Substitutions in a minibinder against a barstar domain protein

The target was a barstar (barnase inhibitor) domain-containing protein from Comamonadaceae, and the sequence used may be just one domain of it. All structures and binding effects described here were computed, not measured.

Target sequence: MSYYTRLELSWDDGDYAAGDMTPEAVLLAARPFVVASDWGVEDVLSDLRESAEGNGLDRQGYNRIVAFDLIELIATVSRAYPDVTFYARGVGEEYFDTWARHFRGGAVLWEFGPFDPD

Starting design: QKVEKLYEKFEKKMSKYDINSPKDRKKMQKEFQKFLKEFLKIALEELEEEEEDEEELYEEMRELFVDMVDEFFDYFLPSDKKRRKSKKKRRKQ

Here is the predicted structure of the unmutated complex.
């Protein structure tokens, strides 16, 4: 029983004094959270690299990791880089499992979905 | 035609909100969710009338919803200066 999500991650690093935000920095901040979770670390970090490189909506990943958990993962990354605004978009296998979040400093500035399936 | 009227109604409602207002953005999300639910209802009625390639129709409906949500985000998201991948390449024949 599988359930995949396509996740795109992007950012606005205009206020980031350390230079350009990179996928490698995203993975560095995410790793402790992924290790602490009950997930396959190598698979999730590989999926997250694709997401952070702009390829996340072109392929499925994050098997059996629900939208709420992906949102918490990105919030954790956002806390590590408080001067960066992160944009996350997820598309699950079901229509209603489509969502987006903007993050800054670990706080959700803007949210949309997932939708309630009636 | 039902879909066109639904979309026109939705756009008219959305045009009354201020995207820079957090309060209005929450209202915009509720309206968009209502629009998606109504759209899904119409699509299911057409599915009941359609021929039985349900898996392909389901995938086309999902890609349409993804495209609609993606265009909604393009309208509201600040662009990454050098990043936005072309979303128009998601044609499936």
């Amino acid at each position: 029983m599988s359930y995949y999500t396509r996740l795109e991650l992007s950012w606005d690093d205009g206020d980031y004094a350390a230079g350009d935000m990179t996928p490698e920095a995203v993975l560095l901040a995410a790793r402790p959270f992924v290790v602490a979770s009950d997930w396959g670390v190598e698979d999730v970090l590989s999926d997250l690299r694709e997401s952070a490189e702009g390829n996340g909506l072109d392929r499925q990943g994050y098997n059996r990791i629900v939208a709420f958990d992906l949102i918490e993962l990105i919030a954790t990354v956002s806390r590590a880089y408080p001067d960066v605004t992160f944009y996350a978009r997820g598309v699950g296998e079901e229509y209603f499992d489509t969502w987006a979040r903007h993050f800054r400093g670990g706080a959700v500035l803007w949210e949309f979905g997932p939708f309630d399936p009636d | 035609q039902k879909v066109e009227k639904l979309y026109e109604k939705f756009e008219k409602k959305m045009s009354k909100y201020d995207i820079n207002s957090p309060k209005d953005r929450k209202k915009m999300q509720k309206e968009f969710q209502k629009f998606l639910k109504e759209f899904l209802k119409i699509a299911l009625e057409e599915l009941e009338e359609e021929e039985e390639d349900e898996e392909e129709l389901y995938e086309e409906m999902r890609e349409l919803f993804v495209d609609m949500v993606d265009e909604f985000f393009d309208y509201f998201l600040p662009s990454d200066k050098k990043r936005r991948k072309s979303k128009k390449k998601r044609r499936k024949q």

The 93-residue binder laid its second and third helices across the target's strands and adjoining loops. From helix 2, Gln29 and Phe32 met target Phe112, while Gln33 and Leu36 met target Phe115. Binder Leu40, Tyr58, Met61, Arg62 and Phe65 gathered around target Tyr95. Farther along helix 3, Phe73 lay against target Arg89, Trp99, Ala100, Trp110 and Phe112. Binder Glu63 and Asp70 formed salt bridges with target Arg6 and Arg89, respectively.

Each design was compared with the parent sequence, meaning the best one found up to that point. All substitutions were in the binder.

Design 1. With L40M, F65M and F73Y, predicted binding was essentially unchanged. Both methionines touched target Tyr95, like the residues they replaced, suggesting that flexible nonpolar side chains could also serve there. The binder moved, and Tyr73 kept target Arg89, Ala100 and Trp110 but lost Trp99 and Phe112. The parent sequence was retained.

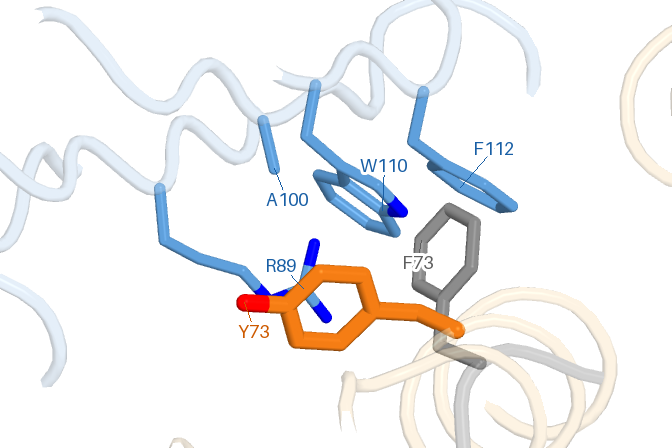
F73Y near target Arg89, Ala100, Trp110 and Phe112, with the old binder laid onto the new pose; close-ups show the old side chain in gray, the new in orange and target residues in blue. Only one of the repeated predictions is pictured each time, with dashes for its possible hydrogen bonds; some don't hold up in repeat predictions, and the text doesn't count them.

Design 2. The combination R25A, L36E and V66A was predicted to bind more weakly. Its placement was uncertain, so only the old contacts offered clues. Binder Arg25 had no lasting contact, but Leu36 had rested on target Phe115 and Val66 on target Val91. Putting a charge beside an aromatic ring and shortening a nonpolar side chain could each have been costly.

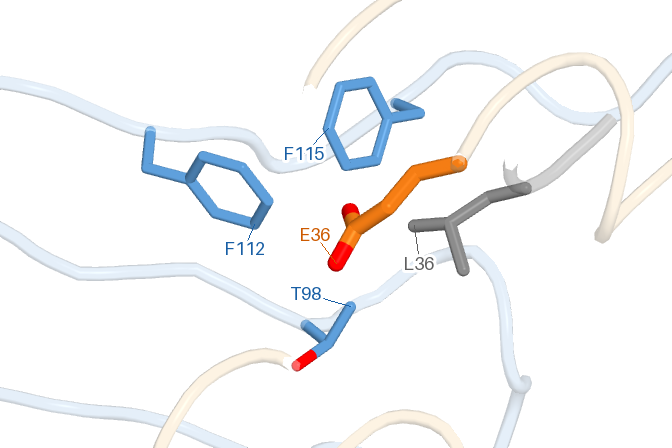
L36E with target Thr98, Phe112 and Phe115.

Design 3. F32H and L57H gave a design predicted to bind more weakly, with no dependable model of the complex. Binder Phe32 had lain against target Phe112, a partner probably less suited to histidine's smaller, more polar ring. Binder Leu57 had no steady target contact, although replacing it might have disturbed the binder's own fold.

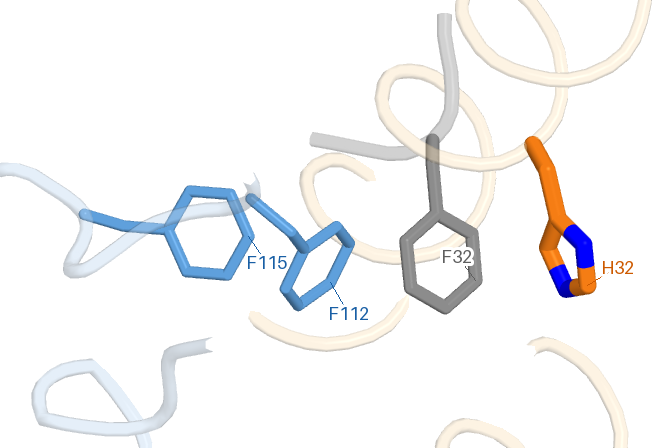
F32H with target Phe112 and Phe115.

Design 4. Carrying E63F, V69I and L77R, this design was predicted to bind more weakly and could not be positioned reliably. It gave up the acid that had paired with target Arg6, added bulk against target Thr98, and put a charge where leucine had met target Tyr87 and His102. Any of these might have been responsible.

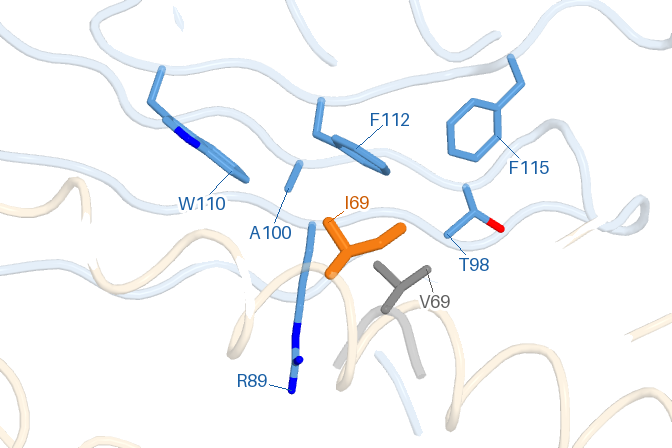
V69I among target Arg89, Thr98, Ala100, Trp110, Phe112 and Phe115.

Design 5. Weaker binding was predicted for R62L, E63S and F73A, and the binding geometry was unresolved. Binder Arg62 had hydrogen-bonded to the backbone of target Gly92, and Glu63 had paired with target Arg6. Neither replacement could reproduce that chemistry. Alanine also removed the ring that had spanned the target's strands, probably leaving nonpolar surface uncovered.

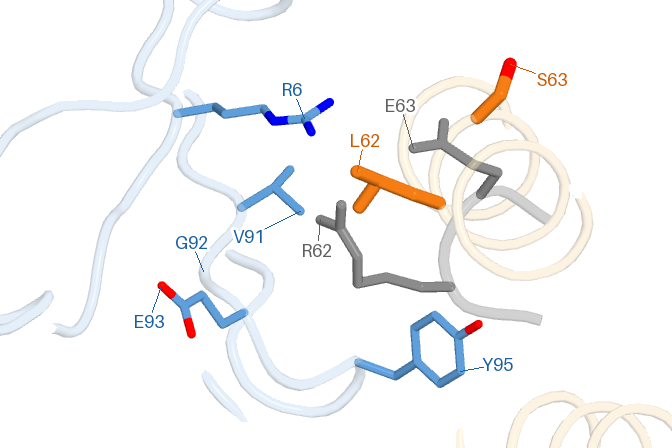
R62L and E63S near target Arg6, Val91, Gly92, Glu93 and Tyr95.

Design 6. The substitutions F32W, L40F and F73I were predicted to make the binder hold more weakly, with its position left in doubt. All preserved hydrophobic character but altered shape. Larger side chains may have crowded target Phe112 and Tyr95, or branched isoleucine may have fitted poorly where a flat ring had met target Arg89 and Trp110.

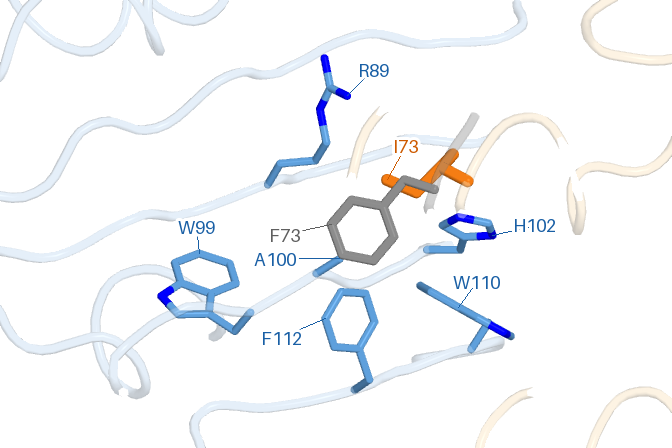
F73I with target Arg89, Trp99, Ala100, His102, Trp110 and Phe112.

Design 7. With K37A and F72L, the binder was predicted to bind more weakly, and no trustworthy arrangement emerged. Its Lys37 had only grazed target Asp116, whereas Phe72 had rested against target Trp110. Loss of that aromatic pairing was a plausible cause, though it was not tested alone.

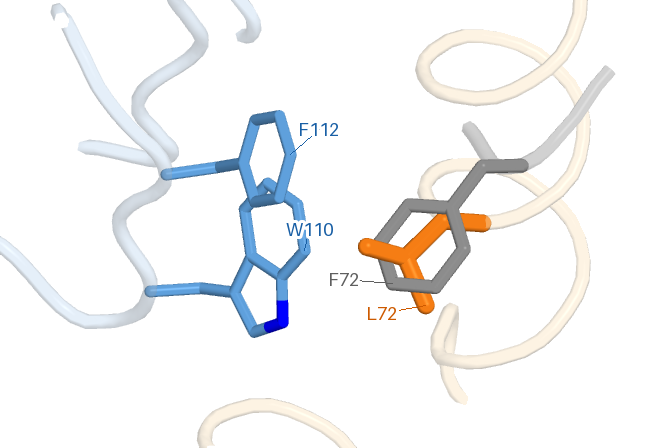
F72L beside target Trp110 and Phe112.

Design 8. D70Q, S79G and S86K produced a design predicted to bind much more tightly. Binder Asp70 had paired with target Arg89 but also sat near the like charge of target Glu8. Neutral Gln70 had neither interaction and lay against target Leu57. Binder Gly79 brushed target Ser10 and Tyr87, while Lys86 made no lasting contact. As the binder repositioned, its Ile19 reached target Trp110, Phe32 reached target Thr98, and Gln29 hydrogen-bonded to the backbone of target Gly113. Relief of repulsion and a more flexible loop may both have helped. This became the parent sequence.

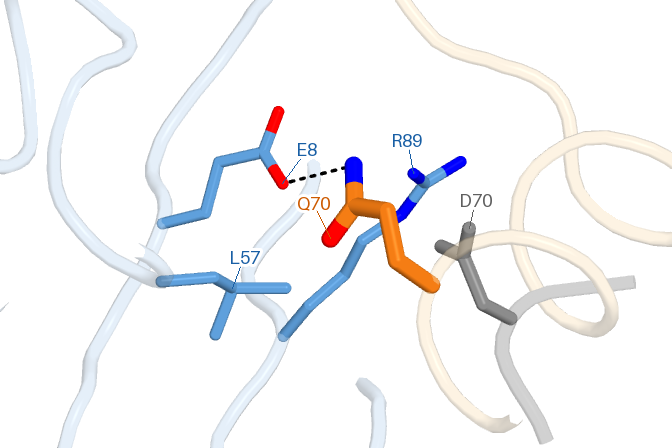
D70Q with target Glu8, Leu57 and Arg89.

Design 9. For Q29N, K82L and R83F, the prediction was much weaker binding. The shorter Asn29 bonded to the backbone of target Glu111 instead of Gly113. Binder Phe83 lost arginine's hydrogen bond to the backbone of target Ala52 and only skimmed target Trp11, while position 82 still had no steady partner. The binder shifted and lost its new Ile19 and Phe32 contacts, which may have contributed.

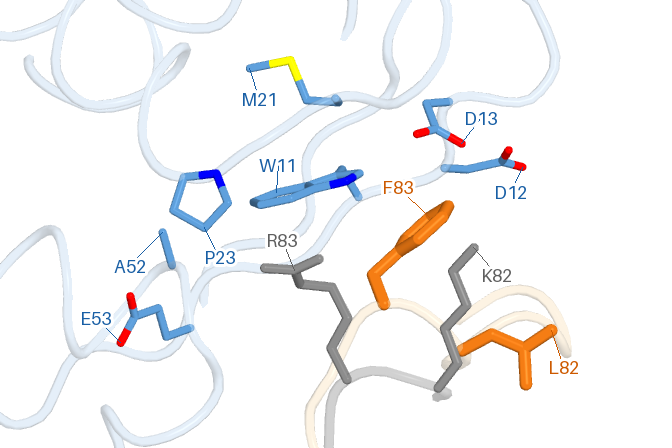
R83F and K82L near target Trp11, Asp12, Asp13 and Ala52.

Design 10. The design with R25Q, Q33M and R62E was predicted to bind far more weakly. Binder Glu62 turned a like-charge encounter with target Arg6 into a salt bridge, but lost target Gly92 and Glu93. Binder Met33 gained target Tyr95 and Phe96 while giving up a hydrogen bond to the backbone of Asp116. Binder Gln25 scarcely reached target Trp110, on which arginine had rested. The new contacts apparently did not repay these losses.

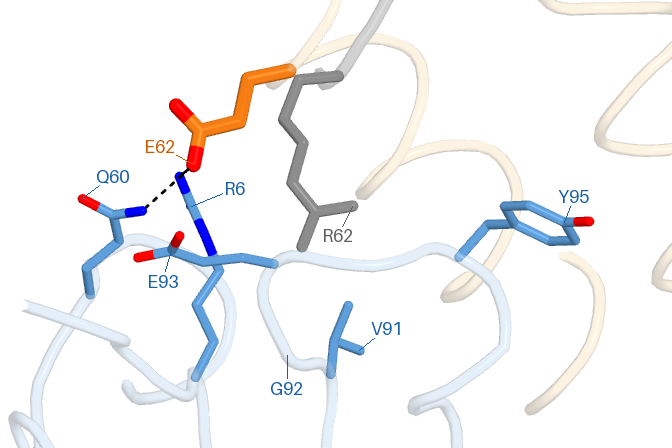
R62E with target Arg6, Gln60, Gly92 and Glu93.

Design 11. R25V, E63W and P78Y together were predicted to bind much more weakly. Binder Tyr78 added target Tyr87 to proline's contact with His102, but Trp63 lay against target Arg6 without the former salt bridge, and Val25 made only a glancing contact with target Trp110. The binder moved, drawing its Leu36 and Lys37 off target Phe96. The bulky rings may have unsettled the wider fit.

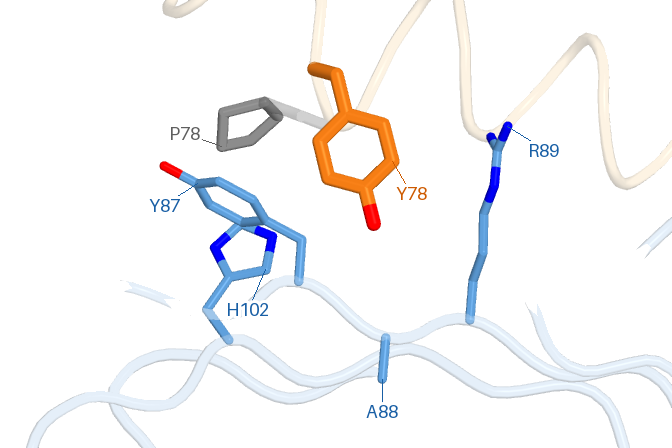
P78Y near target Tyr87, Ala88, Arg89 and His102.

Design 12. With L36I and R83F, the binder was predicted to bind more tightly. Its Ile36 touched target Tyr95, Phe96 and Phe115, just as leucine had. Binder Phe83 lay against target Trp11, again without the bond to Ala52, and binder Ile19 and Arg25 gained target Phe112. Improved nonpolar packing was possible, but the contacts did not show which substitution helped. Both entered the parent sequence.

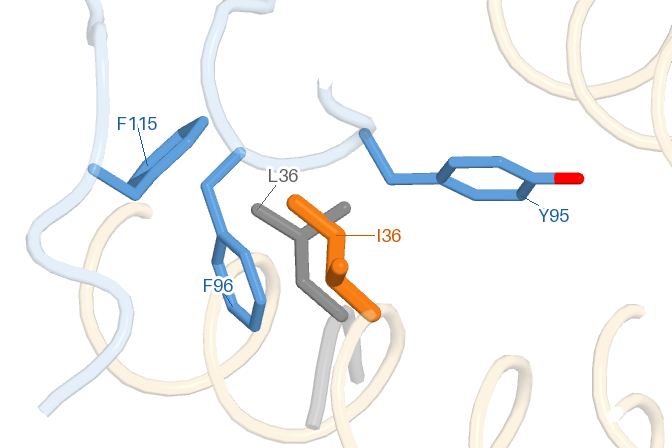
L36I among target Tyr95, Phe96 and Phe115.

Design 13. Combining Q29N, R62F and K82L gave much weaker predicted binding. Binder Asn29 bonded to the backbone of target Pro114 instead of Gly113. Binder Phe62 lay against target Arg6, abandoning arginine's contacts with Gly92, Glu93 and Tyr95, and Leu82 found no stable partner. The complex rearranged, separating binder Phe32 from target Thr98 and binder Ile36 from target Phe96. As in design 9, asparagine may have been too short to preserve the fit.

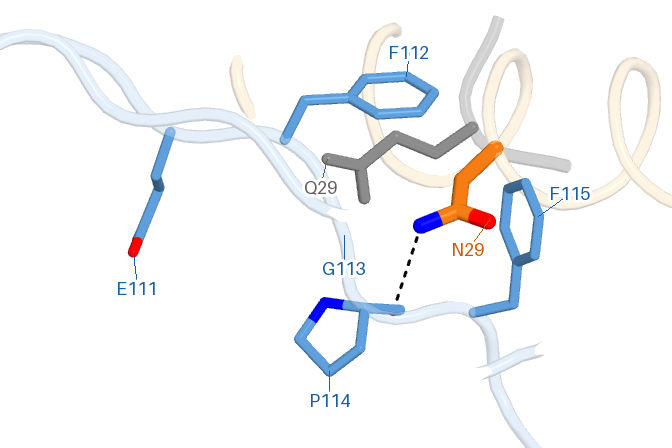
Q29N beside target Glu111, Phe112, Gly113, Pro114 and Phe115.

Design 14. The set I19P, Q33K and R62F was predicted to bind more tightly. Here binder Phe62 settled against target Val91, Glu93 and Tyr95, losing the bond to Gly92 but also the repulsion from Arg6. Binder Lys33 kept glutamine's contacts with target Phe115 and the Asp116 backbone, and its long chain added Phe96. Binder Pro19 exchanged isoleucine's packing against target Trp110 and Phe112 for a backbone hydrogen bond to Trp110. The contrast with design 13 suggested that the fit of Phe62 depended on the accompanying substitutions. This design became the parent sequence.

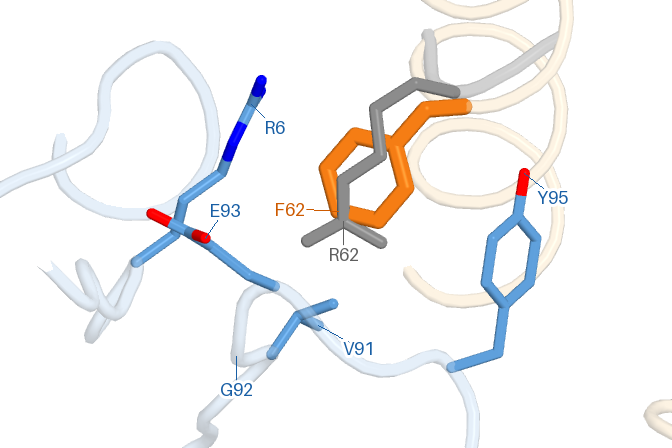
R62F with target Arg6, Val91, Gly92, Glu93 and Tyr95.

Design 15. L6A, K82L and K87R left predicted binding about the same. Binder position 6 had no steady contact before or after. Binder Leu82 traded a salt bridge with target Asp13 for contact with Asp12 and Tyr87 and a backbone hydrogen bond to Ser10. Binder Arg87 paired with target Glu8, which lysine had hardly reached, but also approached the positive Arg89. Gains and losses may have cancelled, and the parent sequence stood.

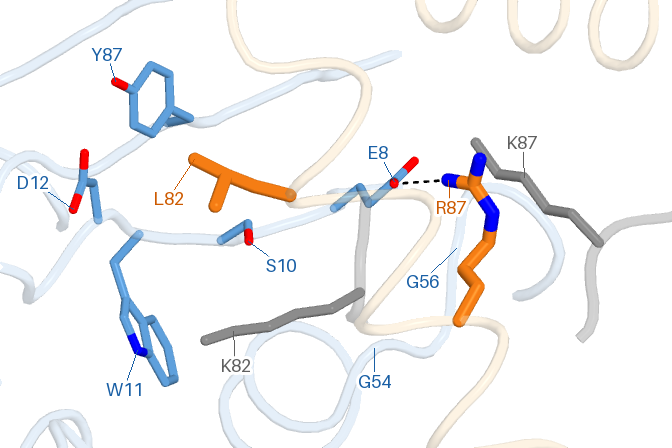
K82L and K87R near target Glu8, Ser10, Asp12 and Tyr87, with the old binder laid onto the new pose.

Design 16. With R25N and K82L, the binder was predicted to bind about as tightly as before. Its Asn25 lost target Phe112 but kept Trp110 and a hydrogen bond to the Glu111 backbone. Binder Leu82 again swapped target Asp13 for Asp12 and Tyr87. Neither positive charge seemed essential, and the apparent tolerance of K82L pointed toward Q29N in designs 9 and 13. Neither substitution was carried forward.

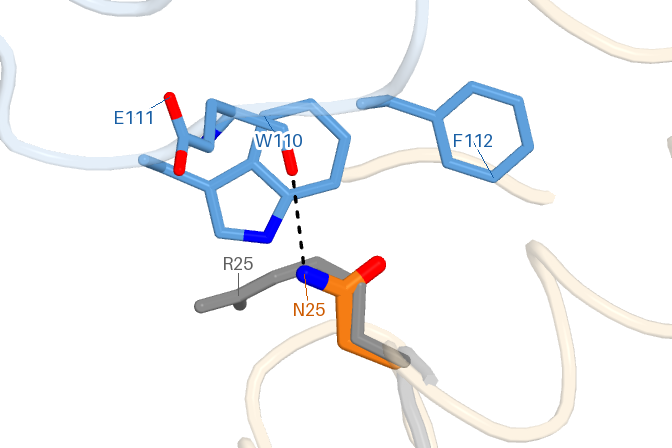
R25N beside target Trp110, Glu111 and Phe112.

Design 17. The design carrying Q29Y, L40M and F73Y was predicted to bind far more weakly. Binder Tyr29 preserved glutamine's contacts, but Met40 lost target Phe96 and scarcely met Tyr95. Binder Tyr73 gained target Trp110 and a hydrogen bond to His102, while losing Thr98 and a backbone bond to Arg89. The binder shifted, taking its Lys33 off target Phe96 and Asp116. Because L40M and F73Y had appeared harmless in design 1, either the bulk of Tyr29 or the changed parent sequence may have mattered.

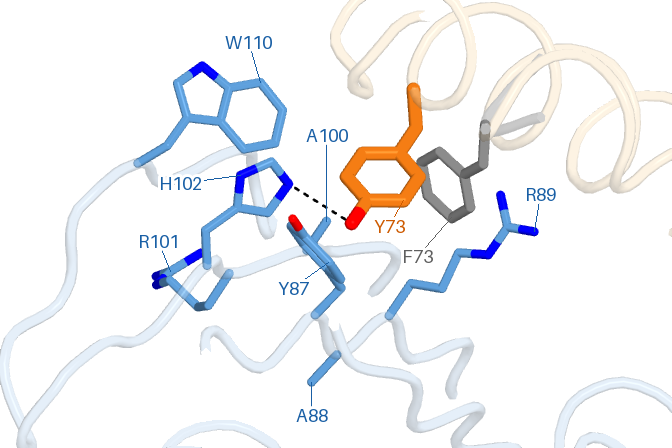
F73Y with target Tyr87, Arg89, Ala100, His102 and Trp110.

Design 14 was the best overall. It carried I19P, Q33K, L36I, R62F, D70Q, S79G, R83F and S86K, and was predicted to bind much more tightly than the starting design, with a confidently modelled interface.

Final sequence: QKVEKLYEKFEKKMSKYDPNSPKDRKKMQKEFKKFIKEFLKIALEELEEEEEDEEELYEEMFELFVDMVQEFFDYFLPGDKKFRKKKKKRRKQ

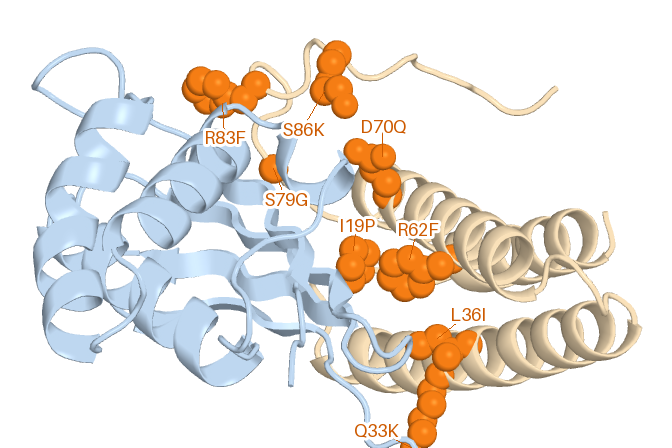
The whole final complex, with the target in pale blue, the binder in pale orange and side chains that differ from the start as orange spheres.

Since substitutions came in groups, preferences at single positions remained inferences. The predictions favored nonpolar coverage of target Tyr95, Phe96, Phe112 and Phe115, supplied by binder Phe32, Ile36, Leu40, Phe62, Phe65 and Phe72, with a phenylalanine at 73 lying across target Arg89, Thr98 and Ala100. Alongside this patch, they favored polar side chains able to reach the target's backbone: glutamine at 29 for Gly113, lysine at 33 for Asp116, and arginine or asparagine at 25 for Glu111. They also favored an acid at binder position 63 facing target Arg6, and neutral glutamine at 70, with binder Asp74 pairing with target Arg89.

Changes to avoid, judging by the designs predicted to bind more weakly, included polar residues at binder positions 32 and 36, removal of the rings at 72 and 73, loss of the acid at 63, and replacement of Gln29 with a shorter or bulkier residue. A new salt bridge or ring contact was not enough when the surrounding contacts were lost.